Engineer: The target is ribonuclease VapC from Actinomycetota: MARLILDTGVLVAGVRGSGPLGALARTDDVGLPAIAVAEYLAGTLLDADPGRSAAQRAFLDEILQVVPVLDYDEGVAEHHAALLAHTRRSGEACGAHDLIIAATARSADRTIVTTDARAGFGELPGVEVRVVRP

The starting nanobody, numbered sequentially like the target, is: QVQLQESGGGSVQPGGSLTLSCAASGYTLGGFPRGWFRQAPGKENEGVAAITFVFGITTYADSVKGRFTISRDNAKDTVYLRMNSLKPEDTAIYYCASGTFSRGVDPPAYYWGQGTQVTVSS

Backbone model:
Amino acid sequence: MARLILDTGVLVAGVRGSGPLGALARTDDVGLPAIAVAEYLAGTLLDADPGRSAAQRAFLDEILQVVPVLDYDEGVAEHHAALLAHTRRSGEACGAHDLIIAATARSADRTIVTTDARAGFGELPGVEVRVVRP
Amino acid sequence: QVQLQESGGGSVQPGGSLTLSCAASGYTLGGFPRGWFRQAPGKENEGVAAITFVFGITTYADSVKGRFTISRDNAKDTVYLRMNSLKPEDTAIYYCASGTFSRGVDPPAYYWGQGTQVTVSS
Repeated sequence: MARLILDTGVLVAGVRGSGPLGALARTDDVGLPAIAVAEYLAGTLLDADPGRSAAQRAFLDEILQVVPVLDYDEGVAEHHAALLAHTRRSGEACGAHDLIIAATARSADRTIVTTDARAGFGELPGVEVRVVRP
Repeated sequence: QVQLQESGGGSVQPGGSLTLSCAASGYTLGGFPRGWFRQAPGKENEGVAAITFVFGITTYADSVKGRFTISRDNAKDTVYLRMNSLKPEDTAIYYCASGTFSRGVDPPAYYWGQGTQVTVSS
């Protein structure tokens, strides 16, 4: 049983009927960073089709009955600060939300699951990444 | 808008089997549970089976437990109802529905199919 944290892409693949989310949640200890929930919900609010928006929300509601949301707290903020300092010193660009996901993962000692092989998570110190097919 | 299309209905003898299919179209994003309801002439609409989107949690009416199996292919946005050991009392129009199925109340079914007839008779 691995301890995992999912990025937003895994949620998006799941609501589209693909990706490993259901299987991982049955076999492993899976969490969602609060920022990924926010990114997903923003997408549902921007969808002009109310039926599709409602279906997207029903998907998340089902997941949250089983999968815990990992909060951004003071402990996460300490890891986030370390990663911000690292990226400034190295000159590496990392998206603001991806850095928050990485900080949450470090704080919780969890491996990030992402559908994006190009994500720069693996270059961040103390961050483990598993890339999965969507 | 989601459109639901049932297929697989027909006539069978008692003890026979049928598999109903429900395909969704109109947009590809799922998320809602999907269910089957049935209505026999002169009777109220009754829930038969339902399945959730992510974890595939199934529920069945007591009258069909052990005989009917609901399953879901999310990539095709299609739900199946395998009906075995059919009885004359299973004769009804079967409707596929998708939407929120709230506990304890009739859910506001968000989308309904047109229905497919299942007739069990000698």

Analyst: All structures and outcomes here are model predictions, not experimental results.

Engineer: Binder F55, in CDR2, packs against target A25, E62, I63 and V66, and its backbone hydrogen-bonds to E62. Is F55R predicted to favour binding or disfavour it?

Analyst: It strongly disfavours it, leaving no reliable pose. Arginine could in principle pair with target E62, but this largely nonpolar patch probably needs the ring.

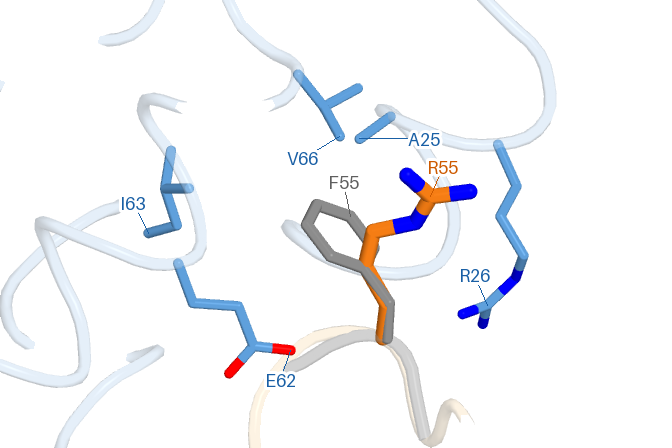
F55R overlaid on the earlier pose near target A25, R26, E62, I63 and V66, with the old side chain gray, the new one orange and target residues blue. The close-ups each come from a single predicted structure, whose polar contacts are dashed; the discussion ignores those that don't recur across predictions.

Engineer: Binder G30, in CDR1, grazes target V15, A55 and Q56. How would G30R change the modelled interaction?

Analyst: It likely wouldn't change its strength. The arginine only brushes target V15, R16 and G17. The pose shifts, with binder F32 trading target A54 and A58 for V15, and binder F53 leaving target F59. Gains and losses seem to cancel.

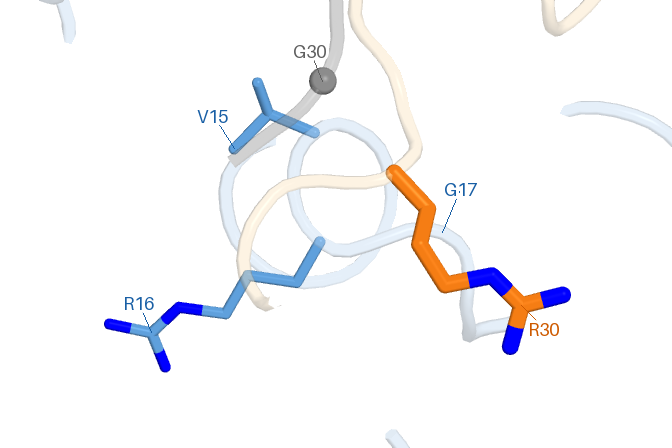
G30R with target V15, R16 and G17.

Engineer: G30I/F55K alters both that lightly touching glycine and the ring against target I63 and V66. How should it rank against the starting design?

Analyst: Far below in predicted binding, with no dependable pose. Lysine probably repeats arginine's problem at binder position 55, though the isoleucine's share is unknown.

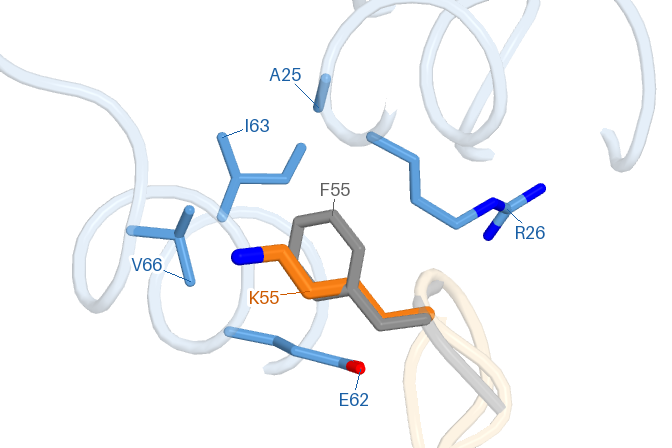
F55K overlaid on the earlier pose near target A25, R26, E62, I63 and V66.

Engineer: Binder G31, in CDR1, lightly touches target A55, A58 and F59. Does G31M favour binding?

Analyst: It is predicted to disfavour it heavily, and the model cannot place the binder with confidence. There may be no room for a side chain so near the target helix, or the loop may need glycine's flexibility.

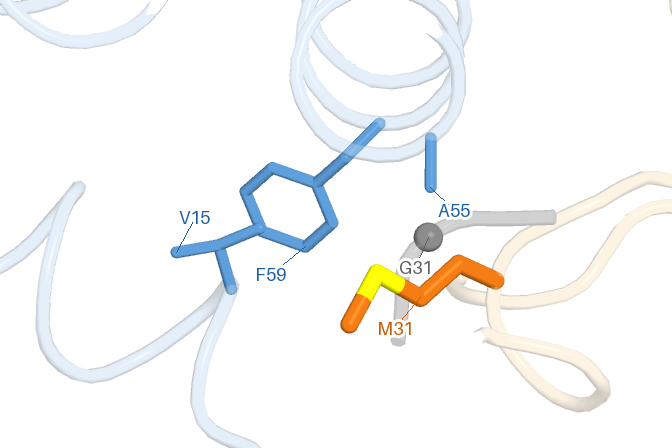
G31M with target V15, A55 and F59.

Engineer: F55E puts an acid in place of the binder ring that lies on target A25, E62, I63 and V66. How would the interaction change?

Analyst: It would weaken sharply in the prediction, again without a settled pose. Both charges fare badly here, which points to lost hydrophobic packing. Repulsion from target E62 may add to it.

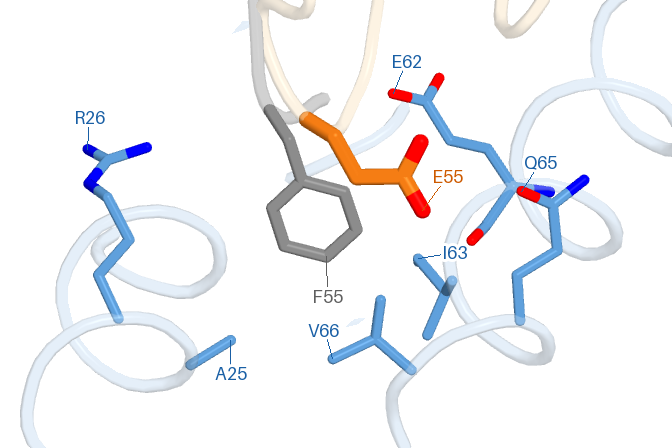
F55E overlaid on the earlier pose near target A25, R26, E62, I63, Q65 and V66.

Engineer: Binder V54, in CDR2, packs on target F59, E62 and I63, with a backbone hydrogen bond to E62. Binder A109, in CDR3, has no steady contact. Where should V54A/A109P rank?

Analyst: About level with the start in predicted binding. Alanine loses target I63 but keeps the rest, the proline makes no lasting contact, and binder Y110 leaves target G51. Either both replacements are mild or they offset each other.

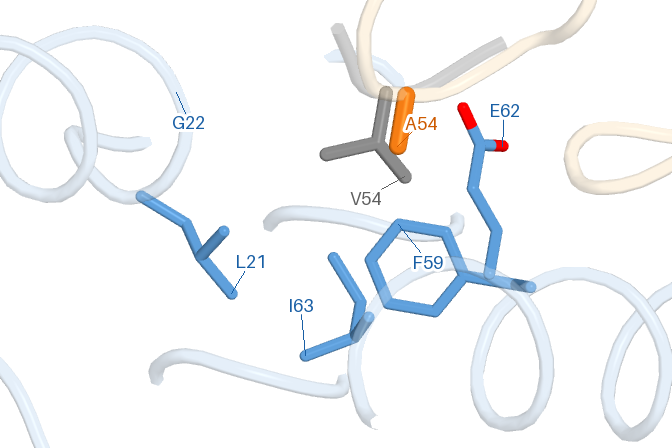
V54A with target L21, G22, F59, E62 and I63.

Engineer: In CDR1, binder Y27 rests on target R52, and G31 skims target A55, A58 and F59. Does Y27F/G31M favour or disfavour binding?

Analyst: The model strongly disfavours it and finds no convincing pose. G31M does that alone, so we learn little about removing the tyrosine's hydroxyl.

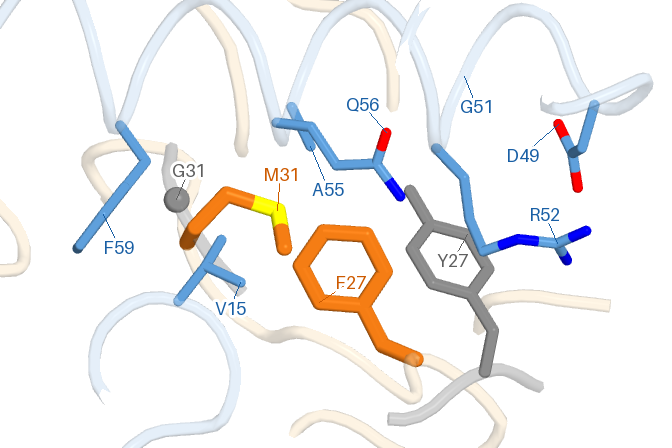
Y27F/G31M with target V15, D49, G51, R52, A55, Q56 and F59.

Engineer: Binder F53, in CDR2, packs on target F59 and hydrogen-bonds to E62 through its backbone. What would F53E do to the interaction?

Analyst: It would weaken it, the model predicts. The backbone bond survives, but the F59 contact goes, and new packing of binder T52 on target E62 and binder I57 on target Q65 doesn't compensate. G30R loses that F59 contact without a net cost, so placing an acid near target E62 may be part of the trouble.

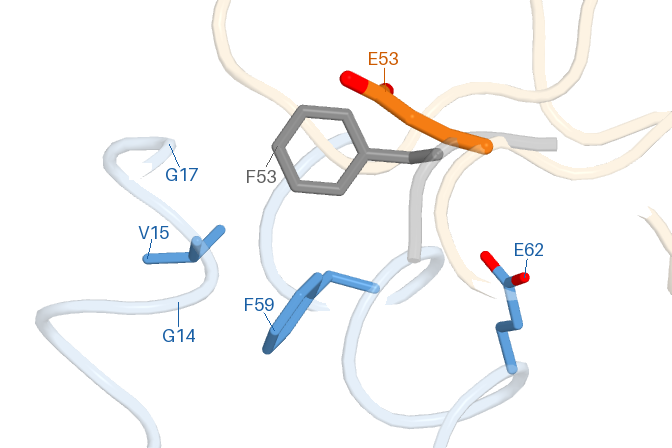
F53E with target G14, V15, G17, F59 and E62.

Engineer: Binder F32, in CDR1, covers target A54, A55 and A58, while binder G56, in CDR2, just reaches target E62. How should F32E/G56F rank?

Analyst: Far below the start in predicted binding. Glutamate keeps only target A55, and the new ring hardly meets E62. Binder P33, T52 and T100 gain packing, but a charge probably suits that alanine surface poorly. Losing the glycine could also matter.

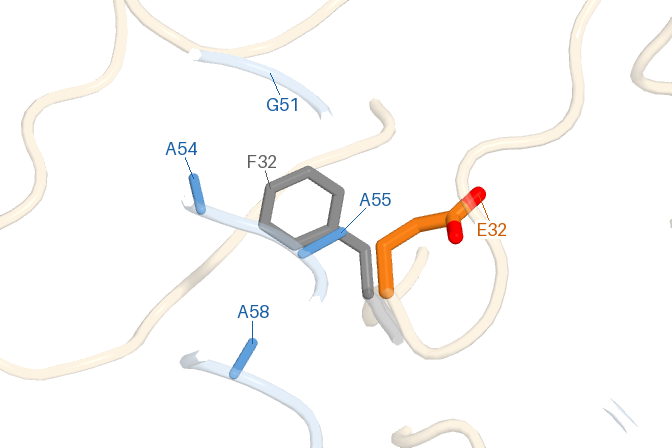
F32E with target G51, A54, A55 and A58.

Engineer: Binder G30 grazes target V15, A55 and Q56, and binder I57, in CDR2, has no steady contact. Does G30R/I57F favour binding?

Analyst: It favours it in the prediction, and becomes the current lead. Binder F57 packs on target E62, Q65 and V66. The pose shifts, binder R30 and G31 form backbone-to-backbone hydrogen bonds with target V15, and binder F32 exchanges target A54 and A58 for V15 and R52. Since G30R alone is level, the added ring probably makes the difference, perhaps with the arginine's help.

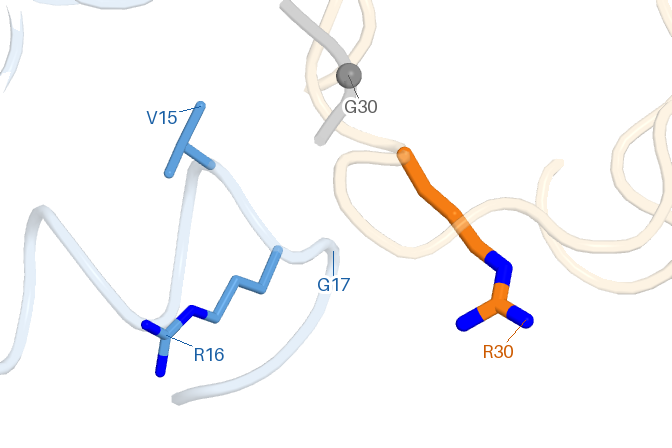
G30R with target V15, R16 and G17.

Engineer: In CDR3, binder V105 scarcely touches target A54, and A109 has no lasting contact. How would V105L/A109P change the current lead's interaction?

Analyst: It is expected to strengthen it, so both replacements carry forward. Neither new residue holds a steady contact, while binder R30 loses its bond to target V15 and binder T100 leaves target A58. The contacts don't explain the gain. Proline might stiffen the loop, but neither replacement is isolated.

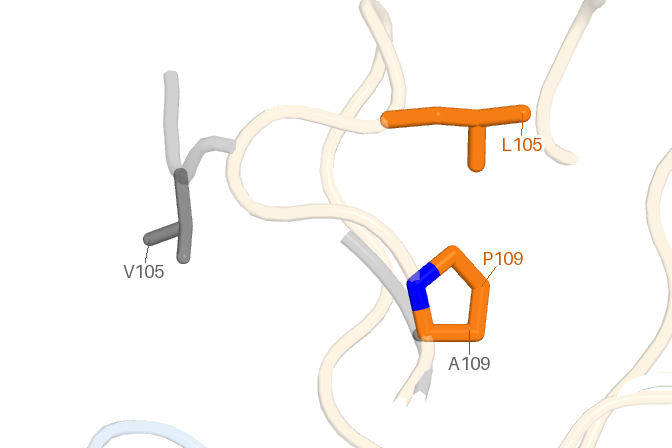
V105L/A109P, with the old binder overlaid on the new pose and no target residue near enough to draw.

Engineer: Binder V54 now packs on target F59, E62 and I63, and its backbone bonds to both R26 and E62. Where should V54A alone rank?

Analyst: Below the current lead in predicted binding. Alanine loses target I63 and R26, and the pose shifts, taking binder G31 and F32 off target V15 and binder L29 off target R16. Valine's branches may steady this arrangement, which would explain why shortening it seems to matter more than in the starting design.

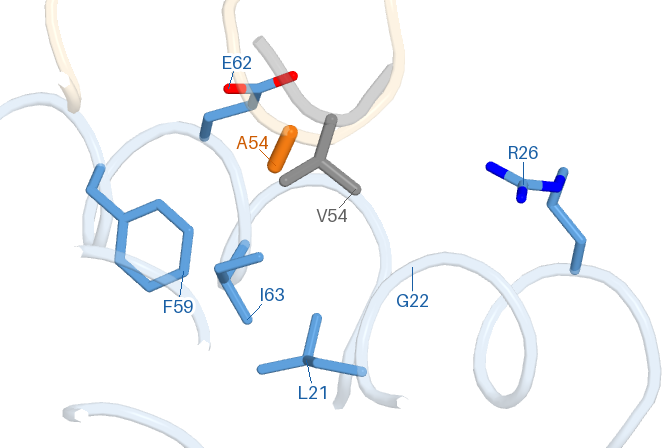
V54A with target L21, G22, R26, F59, E62 and I63.

Engineer: Binder F32 lies against target V15, R52, A55 and Q56. Binder Y110, in CDR3, packs on target D49, G51 and R52 and hydrogen-bonds to R52. Does F32R/Y110D favour binding?

Analyst: It is predicted to disfavour it severely, and no trustworthy pose emerges. Aspartate might pair with target R52, but the new arginine could repel that same residue, and two packing rings are gone. Their separate costs are unknown.

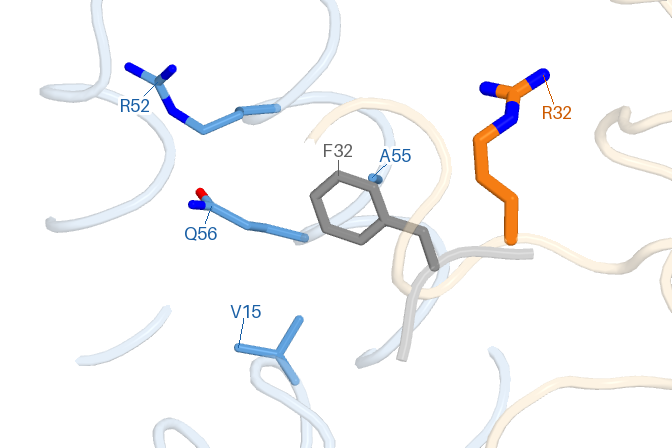
F32R with target V15, R52, A55 and Q56.

Engineer: V54A/F57Y trims the binder valine on target F59, E62 and I63, and adds a hydroxyl to the ring on target E62, Q65 and V66. How would the interaction change?

Analyst: It would weaken relative to the current lead, by prediction. The tyrosine only skims target E62 and V66, and the shifted pose again loses the V15 contacts of binder G31 and F32. V54A alone also ranks lower, so tyrosine offers no rescue but can't be blamed separately.

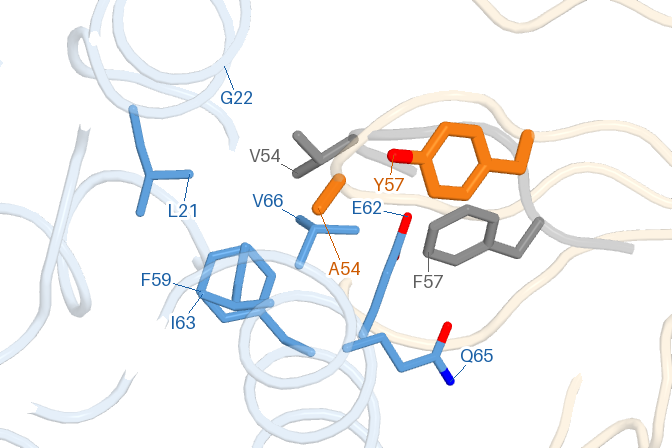
V54A/F57Y with target L21, G22, F59, E62, I63, Q65 and V66.

Engineer: Binder R30 brushes target V15, R16 and G17, and binder V54 sits against target F59, E62 and I63. How should R30G/V54R rank?

Analyst: Far below the current lead in predicted binding, with no reliable pose. The starting design accommodates glycine at position 30, so the likelier cause is a long, charged side chain in valine's nonpolar site, close to target R26.

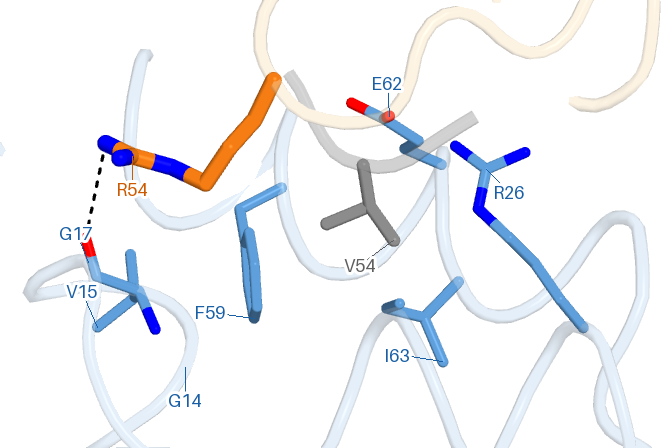
V54R with target G14, V15, G17, R26, F59, E62 and I63.

Engineer: Binder P33, in CDR1, packs on target A58. Does P33F/V54Y, which also replaces the valine against target F59, E62 and I63, favour binding?

Analyst: The prediction strongly disfavours it and leaves the pose uncertain. Tyrosine may overfill the valine's site, and removing proline may reshape CDR1. Either could be responsible.

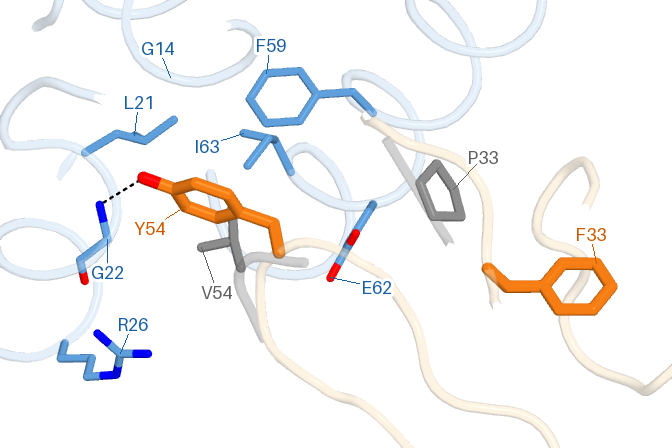
P33F/V54Y with target G14, L21, G22, R26, F59, E62 and I63.

Engineer: Binder L29, in CDR1, packs on target R16 and R52. How would L29V change the interaction?

Analyst: It would strengthen it in the model, making this variant the current lead. Valine only grazes target V15 and R16, while binder P107 gains target P50 and binder Y110 loses target G51. A shorter side chain may let the loops settle better, but the contacts give no clear explanation.

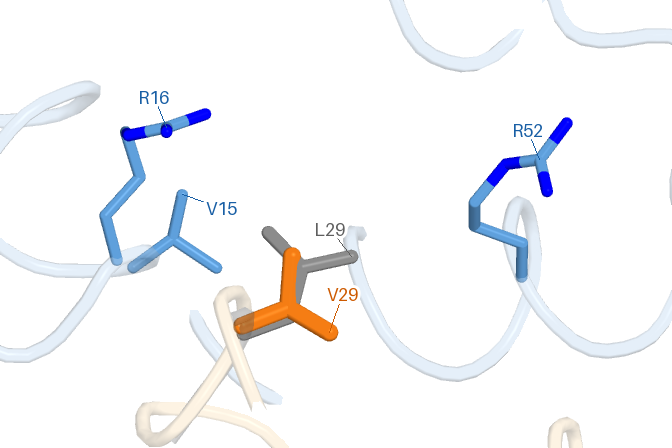
L29V with target V15, R16 and R52.

Engineer: Which design is best overall?

Analyst: That one, carrying L29V/G30R/I57F/V105L/A109P. Its predicted binding ranks far above the start, and its modelled interface is confident.

Its sequence is: QVQLQESGGGSVQPGGSLTLSCAASGYTVRGFPRGWFRQAPGKENEGVAAITFVFGFTTYADSVKGRFTISRDNAKDTVYLRMNSLKPEDTAIYYCASGTFSRGLDPPPYYWGQGTQVTVSS

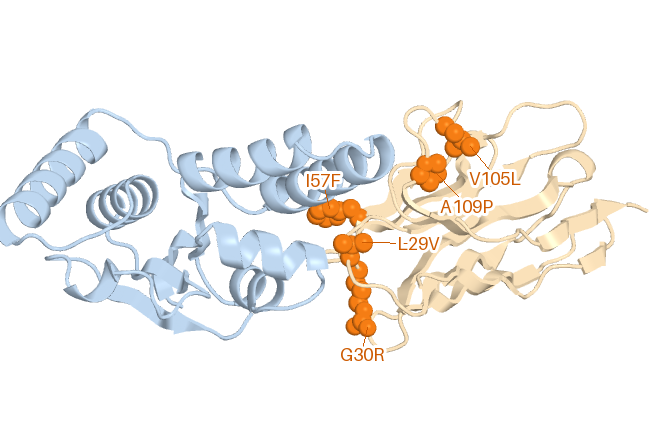
The whole final complex, with the target pale blue, the binder pale orange and side chains that differ from the start as orange spheres.

Engineer: So what does this target want from a binder?

Analyst: The predictions favour a hydrophobic CDR2 against the target helix running from F59 to V66. That means a compact, branched valine at binder position 54 and phenylalanines at 55 and 57. Target E62 is held by hydrogen bonds from binder T52 and the backbone of V54 and F55, and phenylalanine is preferred to glutamate at binder position 53.

In CDR1, they favour keeping binder G31, whose backbone bonds to target V15, and F32, which covers target V15, R52, A55 and Q56. Valine does better than leucine at binder position 29. In CDR3, binder Y110 packs on target D49 and R52, and the L105 and P109 pair is favoured despite having no steady contact.

They argue against charge at binder position 55, even with target E62 nearby, against methionine at 31, and against shrinking V54 in the improved design. Charge at 32 and large side chains at 54 also look risky, though that evidence comes only from paired replacements.